User: The target is an NAD-binding protein from Faecalibaculum rodentium, possibly just one domain of it.

Target sequence: MKQQILIAGGRTKVKSLALSLAQKGCTITILNKNPDDCQYLAESTPCKVICADATKPYVLEDLSSSLFDSIITLCPRDADNLMICRLAKAVFPGVRTISLVSDLSKKRCSPAWEQTGSSVRLL

Starting nanobody: QVQLVESGGGLVQAGGSLRLACIASGRNVSRRNMAWFRQAPGKEREFVAAIRGSDGSTYYGESVKGRFTISRDNAKNTVYLQMNRLKPEDTAVYFCAAALGKNPDVTLEEIYFFWGQGTQVTVSS

Here is the predicted structure of the unmutated complex.
Amino acid sequence: MKQQILIAGGRTKVKSLALSLAQKGCTITILNKNPDDCQYLAESTPCKVICADATKPYVLEDLSSSLFDSIITLCPRDADNLMICRLAKAVFPGVRTISLVSDLSKKRCSPAWEQTGSSVRLL
Amino acid sequence: QVQLVESGGGLVQAGGSLRLACIASGRNVSRRNMAWFRQAPGKEREFVAAIRGSDGSTYYGESVKGRFTISRDNAKNTVYLQMNRLKPEDTAVYFCAAALGKNPDVTLEEIYFFWGQGTQVTVSS
Repeated sequence: MKQQILIAGGRTKVKSLALSLAQKGCTITILNKNPDDCQYLAESTPCKVICADATKPYVLEDLSSSLFDSIITLCPRDADNLMICRLAKAVFPGVRTISLVSDLSKKRCSPAWEQTGSSVRLL
Repeated sequence: QVQLVESGGGLVQAGGSLRLACIASGRNVSRRNMAWFRQAPGKEREFVAAIRGSDGSTYYGESVKGRFTISRDNAKNTVYLQMNRLKPEDTAVYFCAAALGKNPDVTLEEIYFFWGQGTQVTVSS
């Protein structure tokens, strides 16, 4: 079955990740709060783009009827990524949450992934 | 946003009864899955009872089944927990909780994003 993936945050940097996952057969929904970034991503990817703030509970609540296997967060602030992951687990129990840190100079990993210098963070 | 306010806690003799109320305000509160959880000192928070928003079905933890009844008055946006035949083991802080999404598995603690501050129930022997 194709993976259903929600990607929250990351401004326009999400484009390369979204395209790579789409090439692997994943169905990608992008959730991004900046209207200009949303327009750019909608025009330059095959992904569904929703322009909204993923840290607001009603945004993810309104997606309750959707099915996601994984949610990836790309916000620069860990607090926002943590909030989005908590909201996602409340709306989609059992969903896999993955937080990607865009600043590789920190060289840290997620709690569910060993610290190996990876930019991936599972929250 | 959703706000939950519990009331009705207190001290009661073993064998007695209490009725807890949870007044909900905010977005879609009349349609949400609602639950009661409790936490005794030194213990993990435990599921007590839930009422599903979509069909009104009720669910109970094994330790309270037959003694506690959850009910809902949508006109008042209030969820009640009727607690009968109370035991000292029922002593805990009781929390009202509301689900964020529409997942029908109402006994899962992780679906409950909105929580009240809790009300103390103390059952003396």

Where does the nanobody sit?

Reply: On a site formed by target helices and neighboring loops. Target P57, L87, A90 and V91 make a nonpolar patch, with acidic E61 and D62 and loop residues S64, P93 and G94 nearby. The binder's CDR3 loop covers the patch with L100 and F113, while R27 and R32 in its CDR1 form salt bridges on the acidic side. Numbering is sequential along each chain, not an antibody scheme. Structures and outcomes alike come from computational prediction, with nothing measured in a lab.

User: Suppose the nanobody carries G101→D. Does it become a poorer binder?

Reply: Yes, a far poorer one in the prediction. Binder G101 in CDR3 grazes target S64, A90 and V91, and the mutant has no reliable placement. There may be little room here for a side chain. The starting design remains the incumbent, the best so far, on which each mutant is built and against which it is judged.

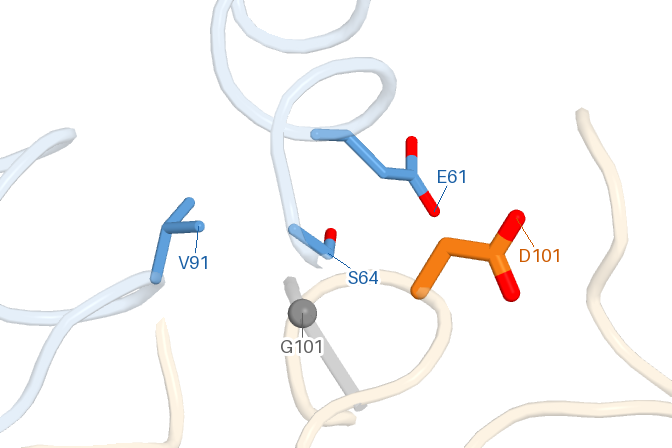
G101→D overlaid on the earlier pose near target E61, S64 and V91, with the old residue gray, the new one orange and the target blue. Here and below, any dashes link polar atoms that lie close in one sampled model; the discussion ignores those that don't recur across predictions.

User: Is binding preserved, improved or reduced following L108→Y/E110→K?

Reply: Predicted binding is greatly reduced. In the incumbent's CDR3, L108 brushes target P93, while E110 rests against that proline and hydrogen-bonds to the target's G94 backbone. The mutant cannot be placed confidently, and the two mutations' effects cannot be separated.

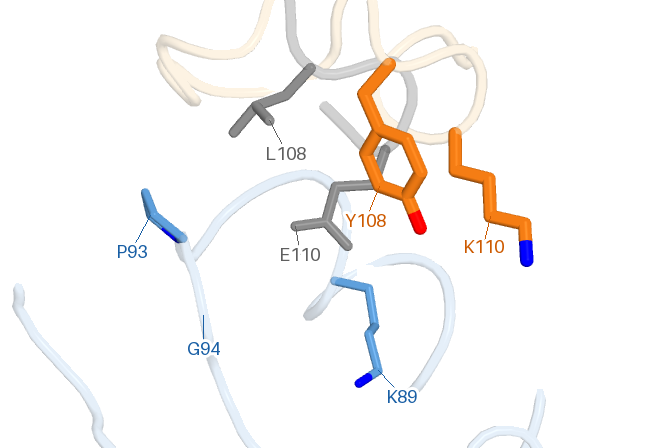
L108→Y/E110→K beside target K89, P93 and G94.

User: Say whether K102→L hurts or helps binding.

Reply: It helps predicted binding greatly, and this mutant becomes the incumbent. The CDR3 lysine hardly reaches target S64, whereas leucine packs against it, and binder N28 gains a hydrogen bond to target E61. A shorter, uncharged side chain probably settles onto the surface more readily than a flexible lysine that prefers water.

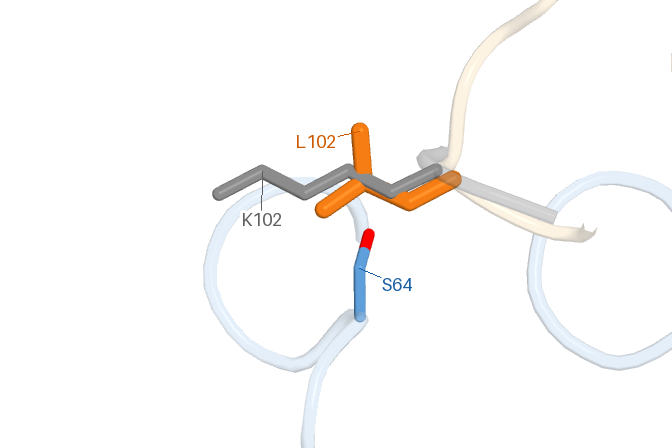
K102→L next to target S64.

User: What does N103→H do to binding?

Reply: It strengthens predicted binding and joins L102 in the incumbent. Both asparagine and histidine at this CDR3 position lie against target P93, so the contacts do not explain the gain. A flat imidazole may simply fit the proline ring better.

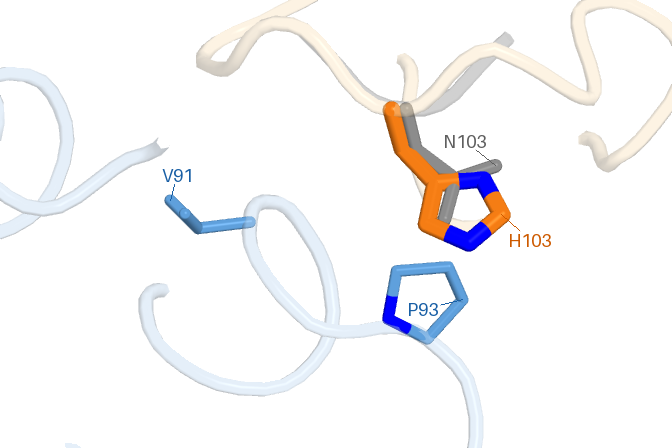
N103→H with target V91 and P93.

User: Does E110→R make the binder stick better?

Reply: No, modelled binding is much worse. Binder E110 now has a backbone hydrogen bond to target R86 as well as its P93 and G94 contacts. With arginine, no dependable pose emerges. A positive charge may be unwelcome near target R86 and K89.

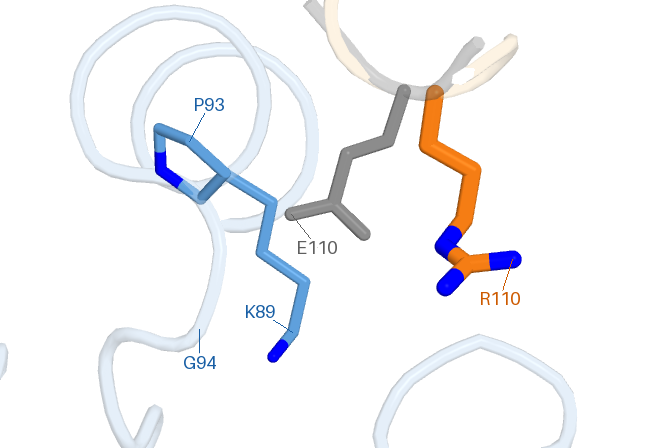
E110→R overlaid on the earlier pose, with target K89, P93 and G94.

User: Suppose it is E110→D instead. Is that a poorer binder?

Reply: Yes, it is predicted to be far poorer. Aspartate only skims target R86 and A90, giving up glutamate's contacts with P93 and G94, and binder L108 and I111 lose their packing against P93 too. Since aspartate keeps the charge but is one carbon shorter, reach appears to matter.

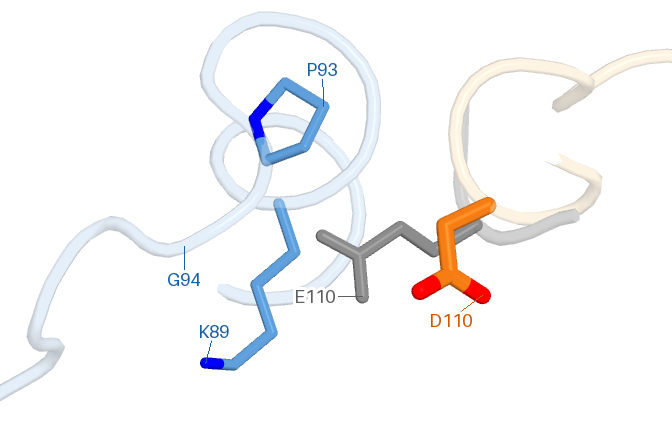
E110→D near target K89, P93 and G94.

User: Is binding preserved, improved or reduced with R27→T/F113→N?

Reply: Sharply reduced, by prediction, with no trustworthy pose. Binder R27 lies against target Y58 and forms salt bridges with E61 and D62, while binder F113 covers target P57, R86 and L87. The mutant removes both a complementary charge and an aromatic surface, and either loss could be responsible.

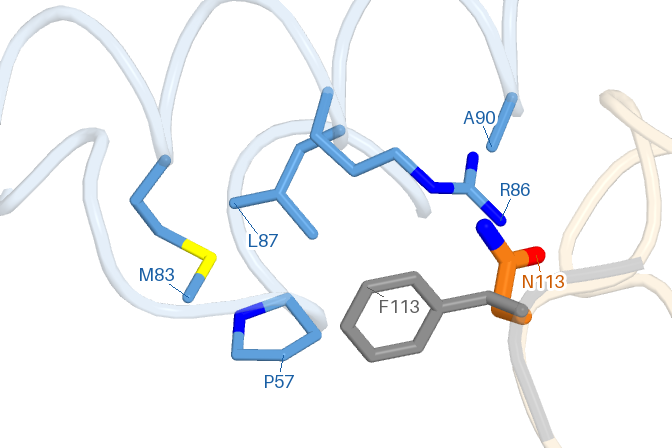
F113→N overlaid on the earlier pose, with target P57, R86 and L87.

User: Say whether L100→W/E110→V hurts or helps.

Reply: It hurts computed binding badly. Binder L100 nestles among target P57, E61, L87, A90 and V91, and the mutant finds no convincing placement. Tryptophan may fit that hollow poorly, and valine lacks glutamate's reach toward target P93, but neither mutation is isolated here.

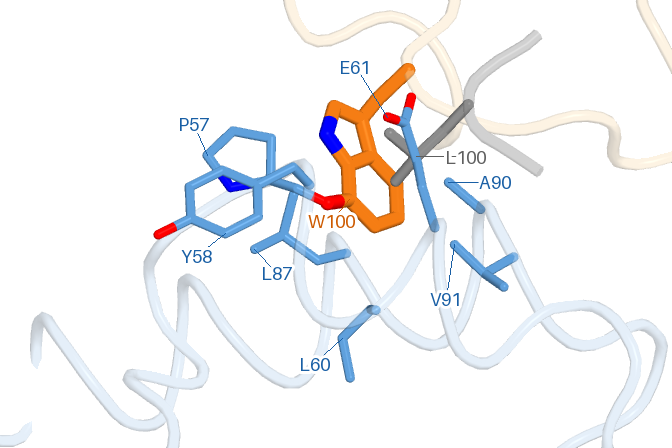
L100→W among target P57, E61, L87 and V91.

User: What does L100→N do?

Reply: It weakens predicted binding severely, leaving the pose uncertain. Asparagine is close to leucine in size, but its polar amide is probably a poor partner for target P57, L87, A90 and V91, whose side chains offer no hydrogen bonds.

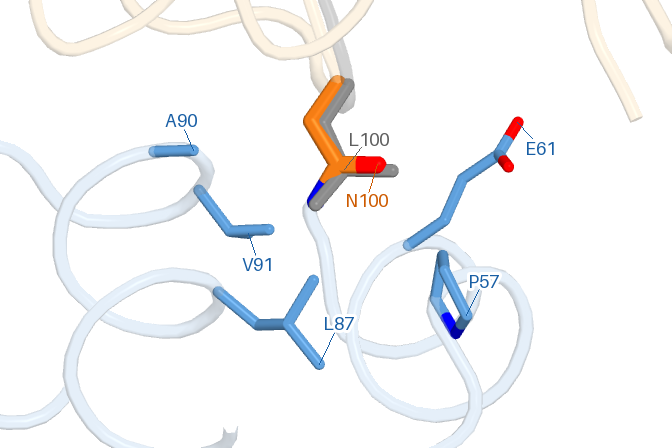
L100→N overlaid on the earlier pose, with target P57, L87, A90 and V91.

User: Does R32→W/L100→F make it stick better?

Reply: No, binding is expected to be much worse, and no reliable arrangement appears. Tryptophan cannot replace the salt bridge from binder R32 to target E61, and phenylalanine brings a rigid ring to the hollow that leucine fills. Either or both could account for the drop.

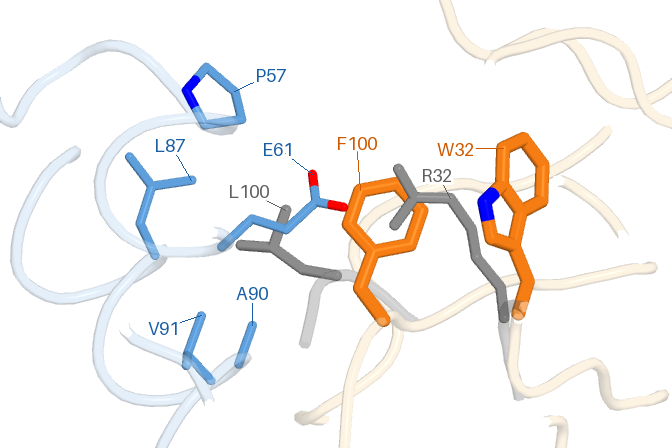
R32→W/L100→F overlaid on the earlier pose, with target P57, E61 and L87.

User: Suppose L100→R/E110→L is present. Does the binder get poorer?

Reply: Yes, far poorer in the model, which cannot place it with confidence. Arginine brings a charge to leucine's mostly nonpolar seat, while the other mutation removes the glutamate that reaches target P93 and G94. Their separate shares are unknown.

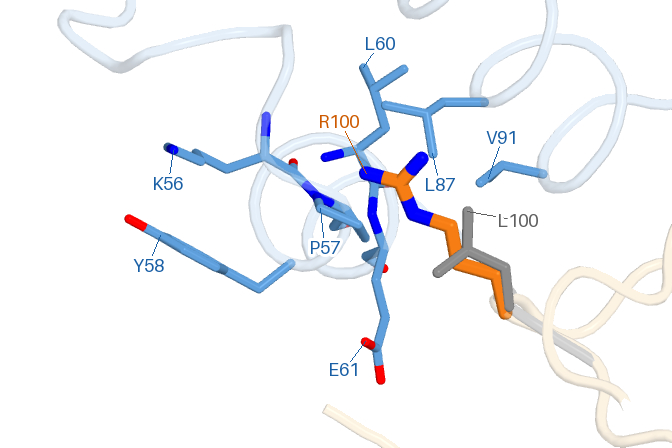
L100→R overlaid on the earlier pose, with target P57, E61, L87 and V91.

User: Is binding preserved, improved or reduced following G101→Q?

Reply: Predicted binding is heavily reduced. Glycine's light contact with target S64, A90 and V91 gives way to an unresolved pose. Neutral glutamine fares as aspartate does, which suggests limited space, or a backbone shape that needs glycine, more than a charge problem.

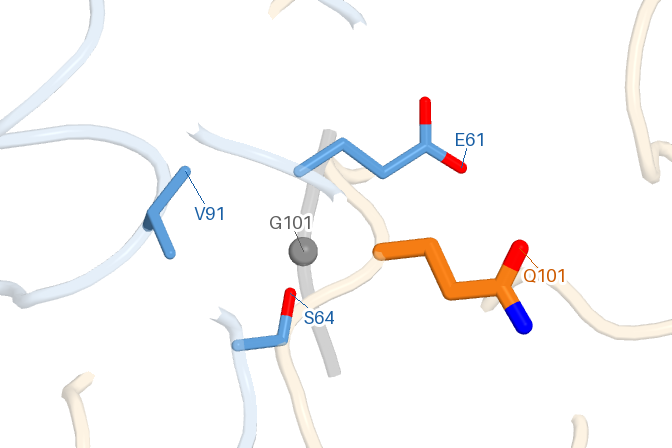
G101→Q overlaid on the earlier pose, with target E61, S64 and V91.

User: Say whether L108→N/F113→Y hurts or helps.

Reply: It helps predicted binding, and both mutations enter the incumbent. Binder Y113 keeps phenylalanine's packing against target P57, R86 and L87, while binder N108 only grazes target P93, where leucine packs. Binder E110 gains contact with target K89 and loses its hydrogen bond to G94, so that bond seems dispensable. Neither mutation can be credited alone.

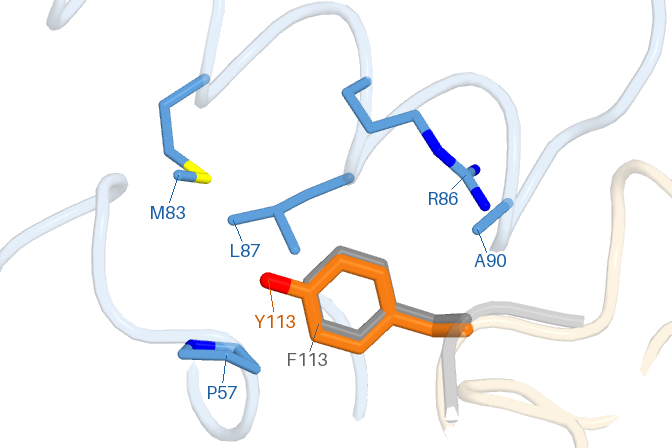
F113→Y against target P57, M83, R86 and L87.

User: What does L100→Y do to binding?

Reply: It greatly weakens modelled binding. Tyrosine keeps leucine's partners, adds target L60, and hydrogen-bonds to the backbone of target P57, L60 and E61. However, binder R27 loses its salt bridge to E61, and binder Y113 loses its packing against P57. The larger ring seems to gain contacts at its neighbors' expense.

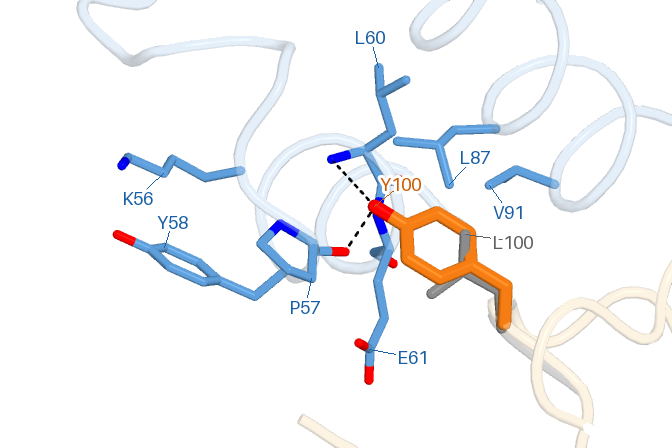
L100→Y among target P57, L60, E61 and L87.

User: Does L100→I make the binder stick better?

Reply: No, predicted binding is far worse. Isoleucine still meets target P57, E61, A90 and V91, but misses L87. It matches leucine in size and nonpolar character while branching closer to the backbone, so the hollow apparently selects for shape.

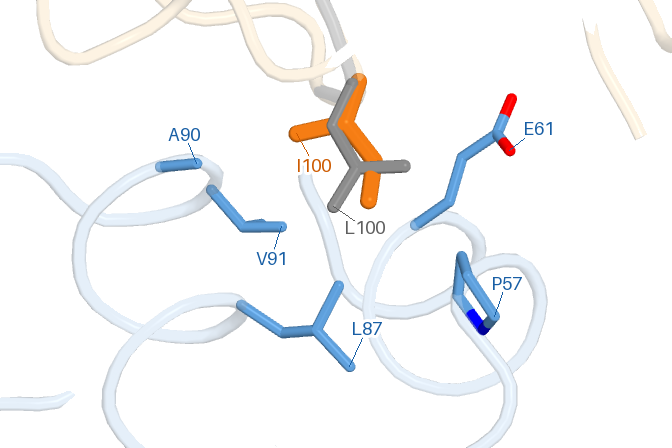
L100→I with target P57, E61, L87, A90 and V91.

User: Suppose the mutant is R32→K/L100→I. Is it a poorer binder?

Reply: Yes, much poorer by prediction, with no dependable pose. Lysine keeps the charge that binder R32 offers target E61, though with different geometry. Isoleucine alone already causes a large drop, so lysine's effect is unclear.

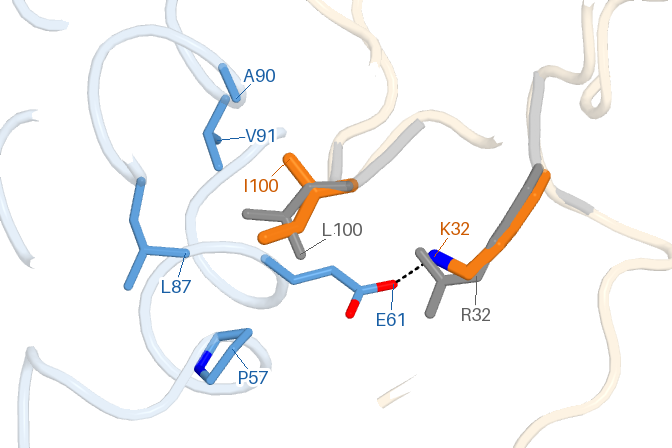
R32→K/L100→I near target P57, E61 and L87.

User: Is binding preserved, improved or reduced with L100→M/L102→F?

Reply: Computed binding is greatly reduced, and the placement is uncertain. Methionine trades leucine's branched shape for a flexible chain in the hollow, and phenylalanine adds bulk where binder L102 meets target S64. Both stay nonpolar, so fit is a plausible cause at either position.

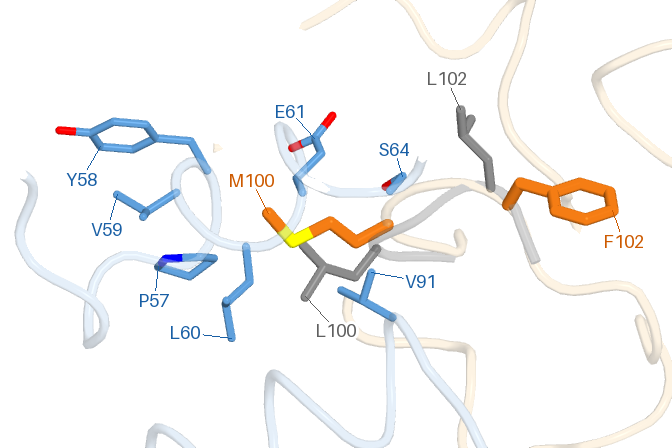
L100→M/L102→F overlaid on the earlier pose, with target P57, E61, S64 and V91.

User: Say whether Y113→N hurts or helps.

Reply: It hurts predicted binding severely. The binder's tyrosine spans target P57, R86 and L87, and with asparagine there is no convincing pose. Since phenylalanine makes the same contacts, the broad aromatic face is probably what counts.

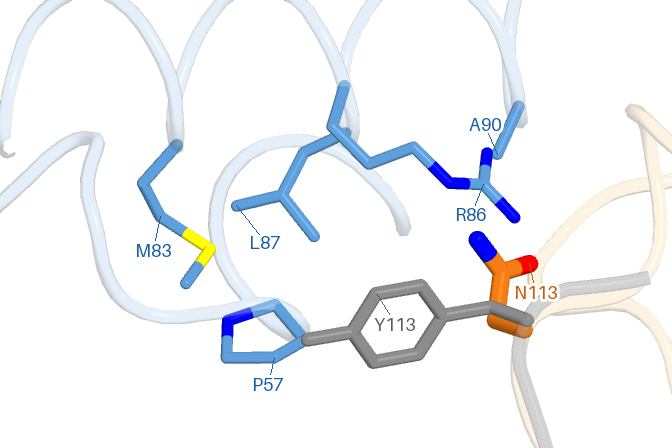
Y113→N overlaid on the earlier pose, with target P57, R86 and L87.

User: Which design comes out best overall?

Reply: The one carrying K102→L/N103→H/L108→N/F113→Y. It has a confidently modelled interface and is predicted to bind far better than the starting nanobody.

Final sequence: QVQLVESGGGLVQAGGSLRLACIASGRNVSRRNMAWFRQAPGKEREFVAAIRGSDGSTYYGESVKGRFTISRDNAKNTVYLQMNRLKPEDTAVYFCAAALGLHPDVTNEEIYYFWGQGTQVTVSS

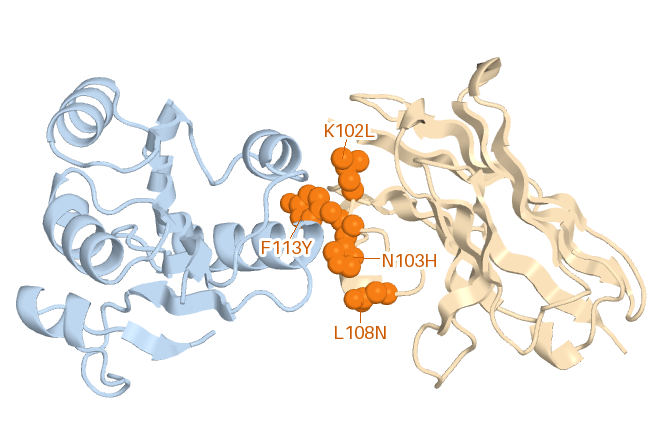
The final complex, with the target pale blue, the binder pale orange and side chains that differ from the start as orange spheres.

User: What does this target want from a binder?

Reply: The predictions favor a closely fitted CDR3. At its center is binder L100, seated among target P57, L87, A90 and V91, followed by glycine at 101 and a leucine at 102 against target S64. They favor histidine at binder 103 against target P93, glutamate at binder 110 beside target R86, K89 and P93, and an aromatic ring at binder 113 over target P57, R86 and L87. Tyrosine's advantage there is seen only together with binder N108.

In CDR1, the modelled interface pairs binder R27 and R32 with the target's acidic E61 and D62 edge, although neither arginine is mutated alone.

The predictions argue against adding a side chain at binder 101, shortening or reversing the charge of E110, putting a small polar residue at 113, or replacing L100, even with its isomer or with a residue that makes more contacts.